Biochemist: The target is a NIPSNAP domain-containing protein from Actinomycetota: MRFELRTYDIIAGGMQDWLTLFAGKVVPMHEKFGMPVRAAWVDEGRSQFIWVREFIGSGTLAEQEARYRASPERAEVIGDEPRKFILNMQVQVVAKAFPG

The starting minibinder is: SLIPLSSFREGSNARALLAYLIRLHSEDPEIAHEYLLESAEAVGEERFERALRAALRVLADERDPEVAEALRRNGISPAQIRAFISGFFNPPD

Folding the sequences together gives this model.
Amino acid sequence: MRFELRTYDIIAGGMQDWLTLFAGKVVPMHEKFGMPVRAAWVDEGRSQFIWVREFIGSGTLAEQEARYRASPERAEVIGDEPRKFILNMQVQVVAKAFPG
Amino acid sequence: SLIPLSSFREGSNARALLAYLIRLHSEDPEIAHEYLLESAEAVGEERFERALRAALRVLADERDPEVAEALRRNGISPAQIRAFISGFFNPPD
């Protein structure tokens, strides 16, 4: 399985700033590390953010994530900013239900 | 803060930290979130993250009576508090 479905509850009033950070910094950084963002959604109440990343790089999912987490580039560009917005996080490892 | 941050002891306080987080989250998830941010700054990120890992291990043990009582008293599931701690401890990116 090569995908993660990630579900975040975002702090009240923080969704717009979170989306700006996500689109401006998180998405390009993921692309650079072979972990492209494949989809992202906001729920109707605009308090929950749902997204999918694919692991297309070398190694296990854990190894690819570890390289990303350890990178000085991620630390410099993104740092600890995401945790300021995220009240709750759930992660599921998933696979495509259909070929393609 | 109900737990003195400067006197925090990793292994001996894991149950107390978890029970406190369960109660604080049930009262106000945003206040609980602020507590995590402030605690990491005050105690040091590496030390505080180790304390949160210890709390997650206590949570996974399902048979801890102090934790079970905190969950029941506050109407919070293990999944809810795990999702809360995971948002801080294991940042998305």
């Amino acid at each position: 399985m090569r995908f993660e479905l990630r579900t975040y509850d975002i702090i009240a009033g923080g969704m717009q700033d979170w989306l700006t950070l996500f689109a401006g910094k998180v998405v390009p950084m993921h692309e650079k590390f072979g972990m492209p963002v494949r989809a992202a959604w906001v729920d109707e109440g605009r308090s929950q953010f749902i997204w999918v990343r694919e692991f297309i790089g070398s190694g296990t999912l854990a190894e690819q994530e570890a390289r990303y987490r350890a990178s000085p580039e991620r630390a410099e560009v993104i740092g600890d900013e995401p945790r300021k917005f995220i009240l709750n996080m759930q992660v599921q490892v998933v696979a495509k239900a259909f070929p393609g | 803060s109900l737990i003195p941050l400067s006197s925090f002891r990793e292994g001996s306080n894991a149950r107390a930290l978890l029970a406190y987080l369960i109660r604080l989250h049930s009262e106000d998830p945003e206040i609980a979130h602020e507590y995590l941010l402030e605690s990491a700054e005050a105690v040091g990120e590496e030390r505080f993250e180790r304390a949160l890992r210890a709390a997650l291990r206590v949570l996974a043990d399902e048979r801890d009576p102090e934790v079970a009582e905190a969950l029941r008293r506050n109407g919070i599931s293990p999944a809810q508090i795990r999702a809360f701690i995971s948002g801080f401890f294991n940042p998305p990116d």

Every structure here, and every gain, loss or tie in binding, is computed rather than measured.

Suppose the binder gets E45Q. Its E45 forms a salt bridge with target R83 but lies near target D80, another acid. What happens to binding?

Structural biologist: Predicted binding decreases, so the starting design stays. Q45 still hydrogen-bonds to R83, but the salt bridge is probably worth more than relief from repulsion.

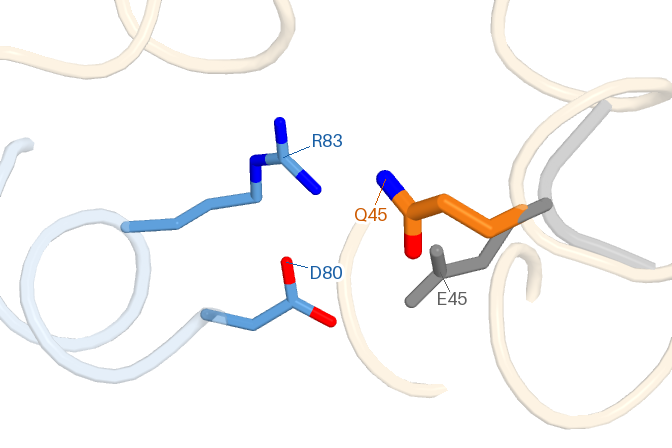
E45Q beside target D80 and R83, with the old side chain gray, the new one orange and target residues blue. Here and below, any dashes link polar atoms that lie close in one sampled model; the text goes by what most predictions agree on, which may be fewer bonds.

Biochemist: Does F84L+F88D reduce binding? Binder F84 has a backbone hydrogen bond to target N88, while binder F88 has one to target R83 and rests against it.

Structural biologist: Yes, the prediction drops sharply, and neither substitution is kept. No reliable binding arrangement emerges. Losing two aromatic rings while adding a charge may disrupt helix 5's packing.

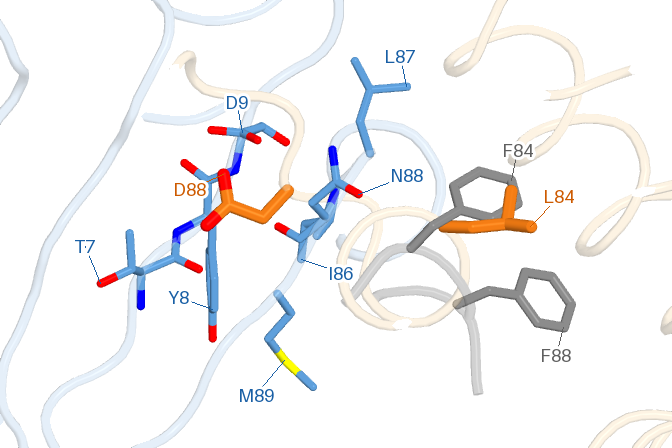
F84L+F88D laid onto the earlier pose, near target residues including I86, N88 and M89.

Biochemist: Would H33L+E45N+Q80E help or hurt? Binder H33 hydrogen-bonds to the target backbone at R83 and I86 and contacts K84 and L87. E45 pairs with target R83, and Q80 grazes target N88.

Structural biologist: It is predicted to hurt badly, and is dropped. The binder finds no convincing position, perhaps because both the histidine's hydrogen bonding and the charge at 45 are removed.

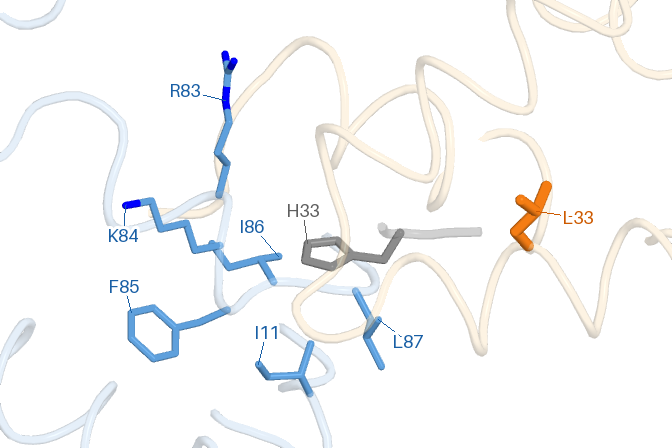
H33L laid onto the earlier pose, beside target I11 and R83 through L87.

Biochemist: What happens with F88Y alone, changing the ring that lies against target R83?

Structural biologist: Predicted binding falls steeply, so phenylalanine stays. There is no dependable pose to read contacts from, though the added hydroxyl may be unwelcome in a hydrophobic spot.

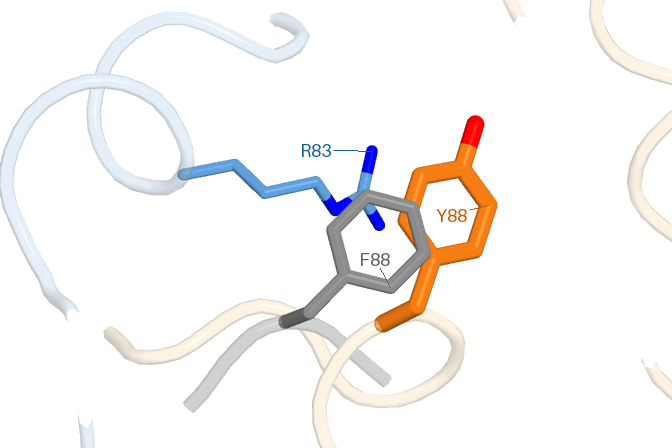
F88Y beside target R83.

Biochemist: Does H25Y+P92D reduce binding? Binder H25 brushes target N88. P92, in the binder's tail, sits against target P82 and I86, with a backbone hydrogen bond to R53.

Structural biologist: No, predicted binding increases, making this the best design so far. Y25 hydrogen-bonds to target N88. D92 keeps the backbone bond, packs against and hydrogen-bonds to target Y68, and forms a salt bridge with target R74. An acid plausibly suits this arginine-rich area, although either substitution could supply the gain.

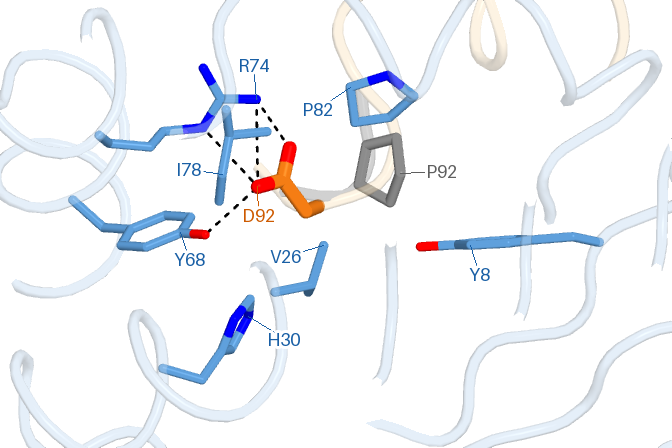
P92D among target residues including Y68, R74 and P82.

Biochemist: Building on that, would N90W help or hurt? Binder N90 now leans on target R74.

Structural biologist: It helps in the prediction and is carried forward. W90 lies against target R69, and binder D92 gains a salt bridge to target R6, though binder E49 loses its bridge to target R83. The broad ring probably offers arginine a good packing surface.

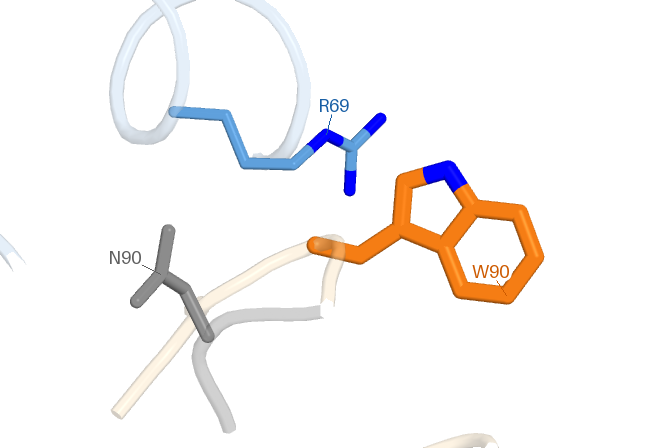
N90W beside target R69, with the old binder laid onto the new pose.

Biochemist: Take P29V+D93W. Binder P29 skims target L87. D93 contacts target V26, H30 and I78, hydrogen-bonds to Y8 and Y68, and pairs with R74. How does binding respond?

Structural biologist: Computed binding decreases greatly, so both are discarded. V29 packs against target L87, but W93 shifts toward target D80, P82, R83 and I86. Losing the terminal aspartate's salt bridge may be part of the cost.

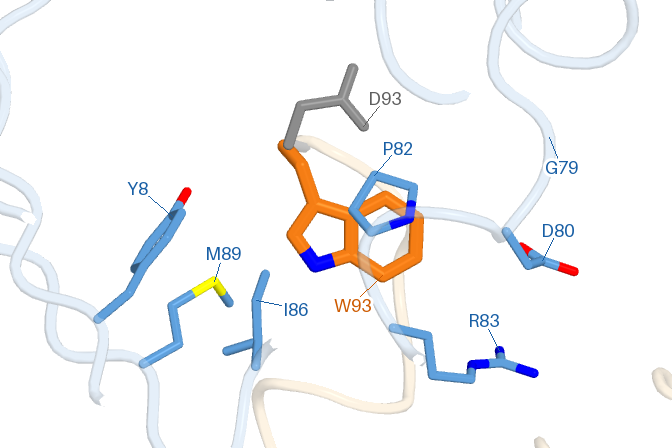
D93W near target residues including D80, P82, R83 and I86.

Biochemist: Does H33V+P91R reduce binding? Binder H33 has its two bonds to the target backbone and touches I11, K84 and L87, while P91 packs against target R74 and bonds to it through the backbone.

Structural biologist: Yes, by a large predicted margin, and the pair is dropped. The binder sits differently, with V33 against target A66 and A70, and R91 beside the like-charged target R69. Lost anchoring and repulsion could both contribute.

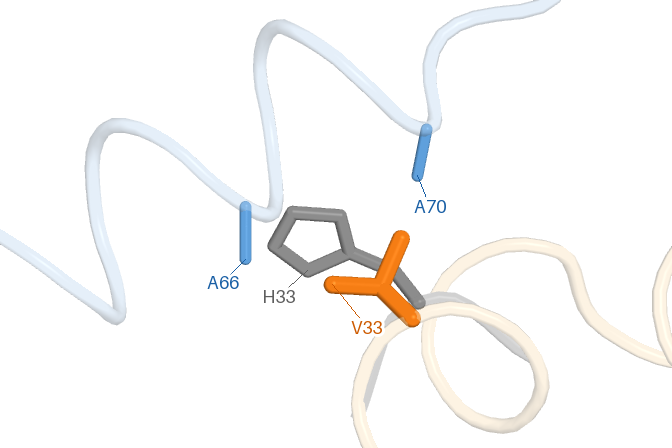
H33V near target A66 and A70, with the old binder laid onto the new pose.

Biochemist: Would E30L+H33T help or hurt? Besides that same histidine, it replaces binder E30, which touches target I11 and hydrogen-bonds to the backbone of target A12.

Structural biologist: It hurts predicted binding severely and is set aside. No trustworthy complex forms. Leucine's side chain cannot hydrogen-bond, and threonine may be too short to replace histidine.

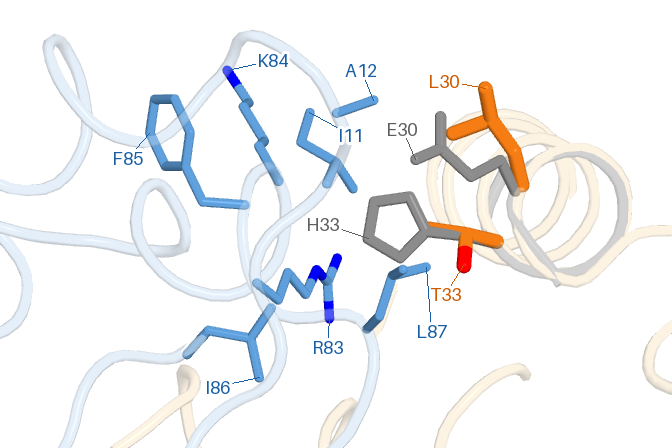
E30L+H33T laid onto the earlier pose, near target I11, A12 and R83 through L87.

Biochemist: Consider E30Q+A83G. E30 has those same contacts, and binder A83 shares a backbone-to-backbone hydrogen bond with target M89. What happens?

Structural biologist: Predicted binding increases, and both join the best design so far. Q30 only grazes target A12 and L87, while G83 keeps the M89 bond. Binder A79 and Q80 gain backbone bonds to target Q90 and N88, as binder F84 and F88 lose theirs. Glycine may let helix 5 settle differently, but its effect isn't isolated.

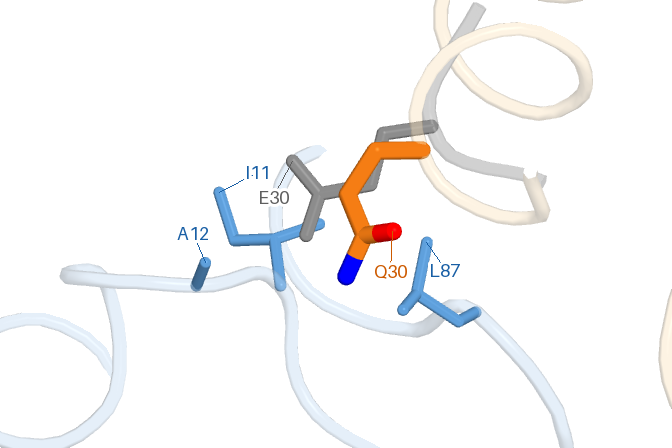
E30Q beside target I11, A12 and L87.

Biochemist: Does H33K+F89E reduce binding? Binder H33 still touches target I11, K84 and L87 and bonds to R83's backbone. Binder F89 scarcely reaches target R69.

Structural biologist: Yes, modelled binding is much weaker, so neither stays. K33 bonds to the target backbone at R83 and I86 but packs only against L87, and E89 makes little contact. Hydrogen bonds alone may not replace the histidine ring, or the new acid may disturb helix 5.

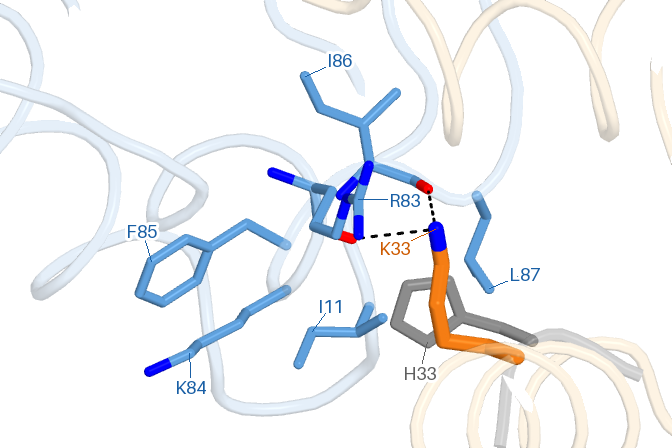
H33K beside target I11 and R83 through L87.

Biochemist: Would F88Q help or hurt, given that binder F88 rests on target R83?

Structural biologist: It is expected to hurt a great deal, and is rejected. Q88 contacts target M89 instead, and the binder's tail loses its bond to target R53. As with tyrosine, added polarity seems poorly tolerated here.

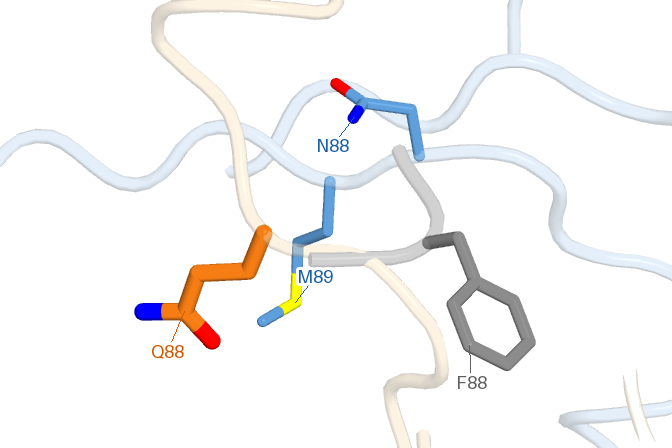
F88Q near target N88 and M89, with the old binder laid onto the new pose.

Biochemist: What does E45D+F88Y+F89M do? Binder E45 pairs with target R83, F88 packs against that arginine, and F89 brushes target R69.

Structural biologist: Predicted binding decreases sharply, and none is retained. Y88 hydrogen-bonds to R83 and M89 grazes it, but the shorter D45 loses the salt bridge while staying near target D80. That may add to the penalty tyrosine showed alone.

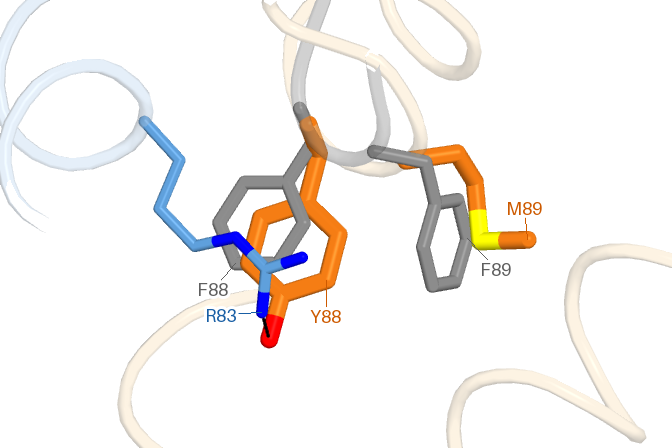
F88Y+F89M beside target R83.

Biochemist: Does F88R+P91Y+D92R reduce binding? Binder F88 contacts target R83, P91 contacts target Y8, P82 and I86, and D92 engages target R53, Y68 and R74.

Structural biologist: Yes, the predicted loss is large, so the variant is dropped. Its placement is too uncertain to describe, but two new arginines would plausibly be repelled by the target's own.

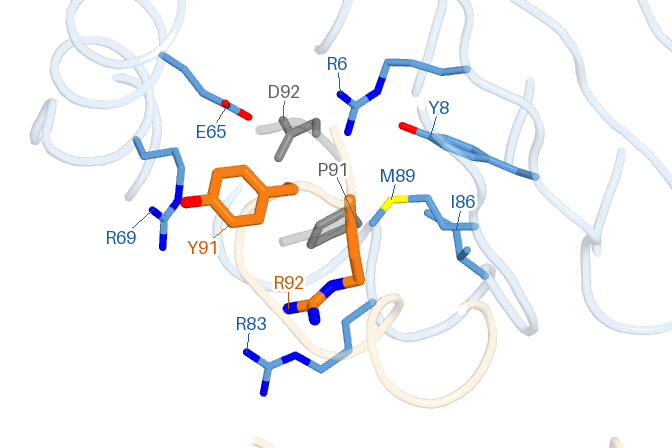
P91Y+D92R among target residues including R6, R69 and R83.

Biochemist: Would F88L help or hurt at that contact with target R83?

Structural biologist: Neither, really. Predicted binding is about the same, and F88 remains. L88 makes a backbone hydrogen bond to R83, and binder L37 regains contact with that arginine. Hydrophobic bulk apparently matters more here than aromaticity.

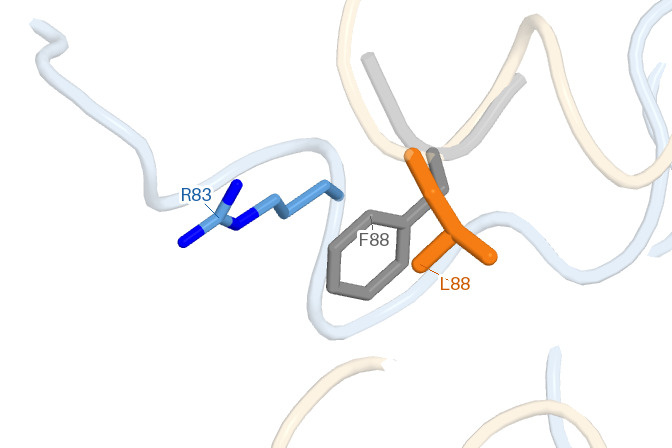
F88L beside target R83.

Biochemist: Suppose A79S+Q80R+S86E goes in. Binder A79 and Q80 have backbone bonds to target Q90 and N88, and S86 just reaches target M89. What happens?

Structural biologist: Computed binding increases, and this becomes the best design so far. Both backbone bonds persist, and R80 adds packing against target N88 and a salt bridge to target D9. E86 stays peripheral. The new charge pair is a likely contributor, though all three changed together.

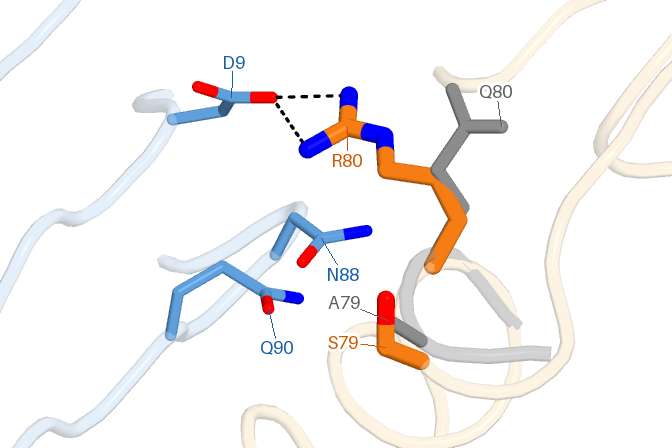
A79S+Q80R beside target D9, N88 and Q90.

Biochemist: Does S79A+G83A reduce binding? These binder positions make the backbone bonds to target Q90 and M89.

Structural biologist: Yes, predicted binding falls steeply, so serine and glycine stay. Both bonds disappear. A methyl group at 83 might obstruct the helix's present fit, but each alanine made its bond in earlier designs, so the effect seems to depend on context.

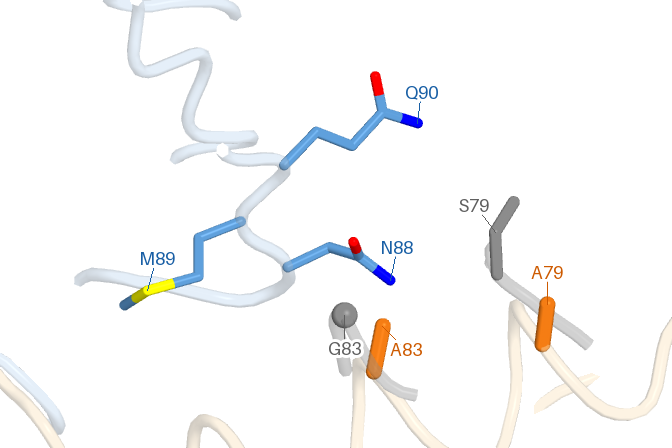
S79A+G83A beside target N88, M89 and Q90.

Biochemist: Would P29I+F88I help or hurt? Binder P29 lightly touches target L87, and F88 still lies on target R83.

Structural biologist: It hurts in the prediction and isn't kept. I29 packs against L87 and I88 against R83, while binder Q30 loses contact with target I11. Isoleucine's branching may fit poorly at either site, but the contacts don't settle it.

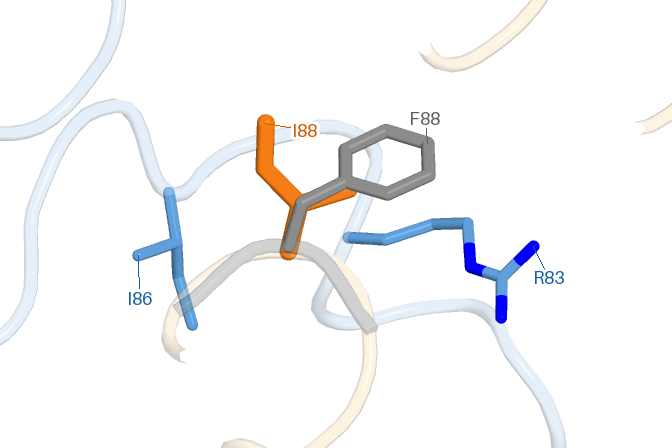
F88I beside target R83 and I86.

Biochemist: Which design is best overall?

Structural biologist: The one carrying H25Y+E30Q+A79S+Q80R+A83G+S86E+N90W+P92D. It is predicted to bind far better than the start, with a confidently modelled interface. Its sequence is: SLIPLSSFREGSNARALLAYLIRLYSEDPQIAHEYLLESAEAVGEERFERALRAALRVLADERDPEVAEALRRNGISPSRIRGFIEGFFWPDD

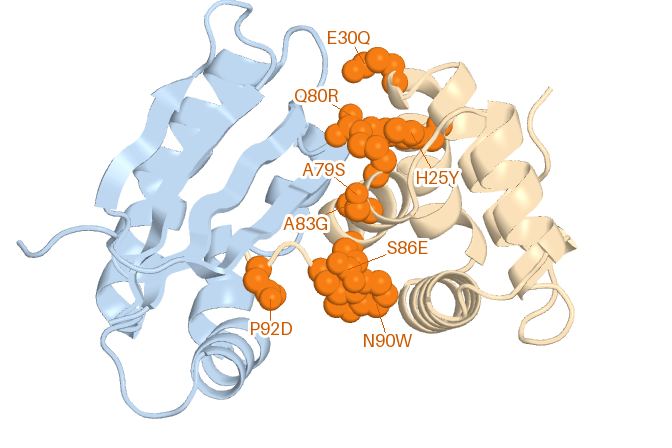
The final complex, with the target pale blue, the binder pale orange and side chains that differ from the start as orange spheres.

Biochemist: What does this target want from a binder?

Structural biologist: The predictions favor complementary charges: binder E45 against target R83, D92 and D93 against target R69 and R74, and R80 against target D9. They favor histidine at binder position 33, combining packing with a bond to the target backbone, although it was only ever replaced alongside other residues. Binder Y25 supplies a hydrogen bond to target N88, and small residues at binder 79 and 83 accompany backbone bonds to target Q90 and M89. Tryptophan is preferred over asparagine at binder 90, and binder 88 does best with phenylalanine or leucine.

They argue against polar side chains at binder 88 and against neutralizing E45. The combined variants also suggest avoiding a shorter acid at 45, replacing H33, restoring both alanines at 79 and 83, or trading the tail's acids for bulky or positive residues.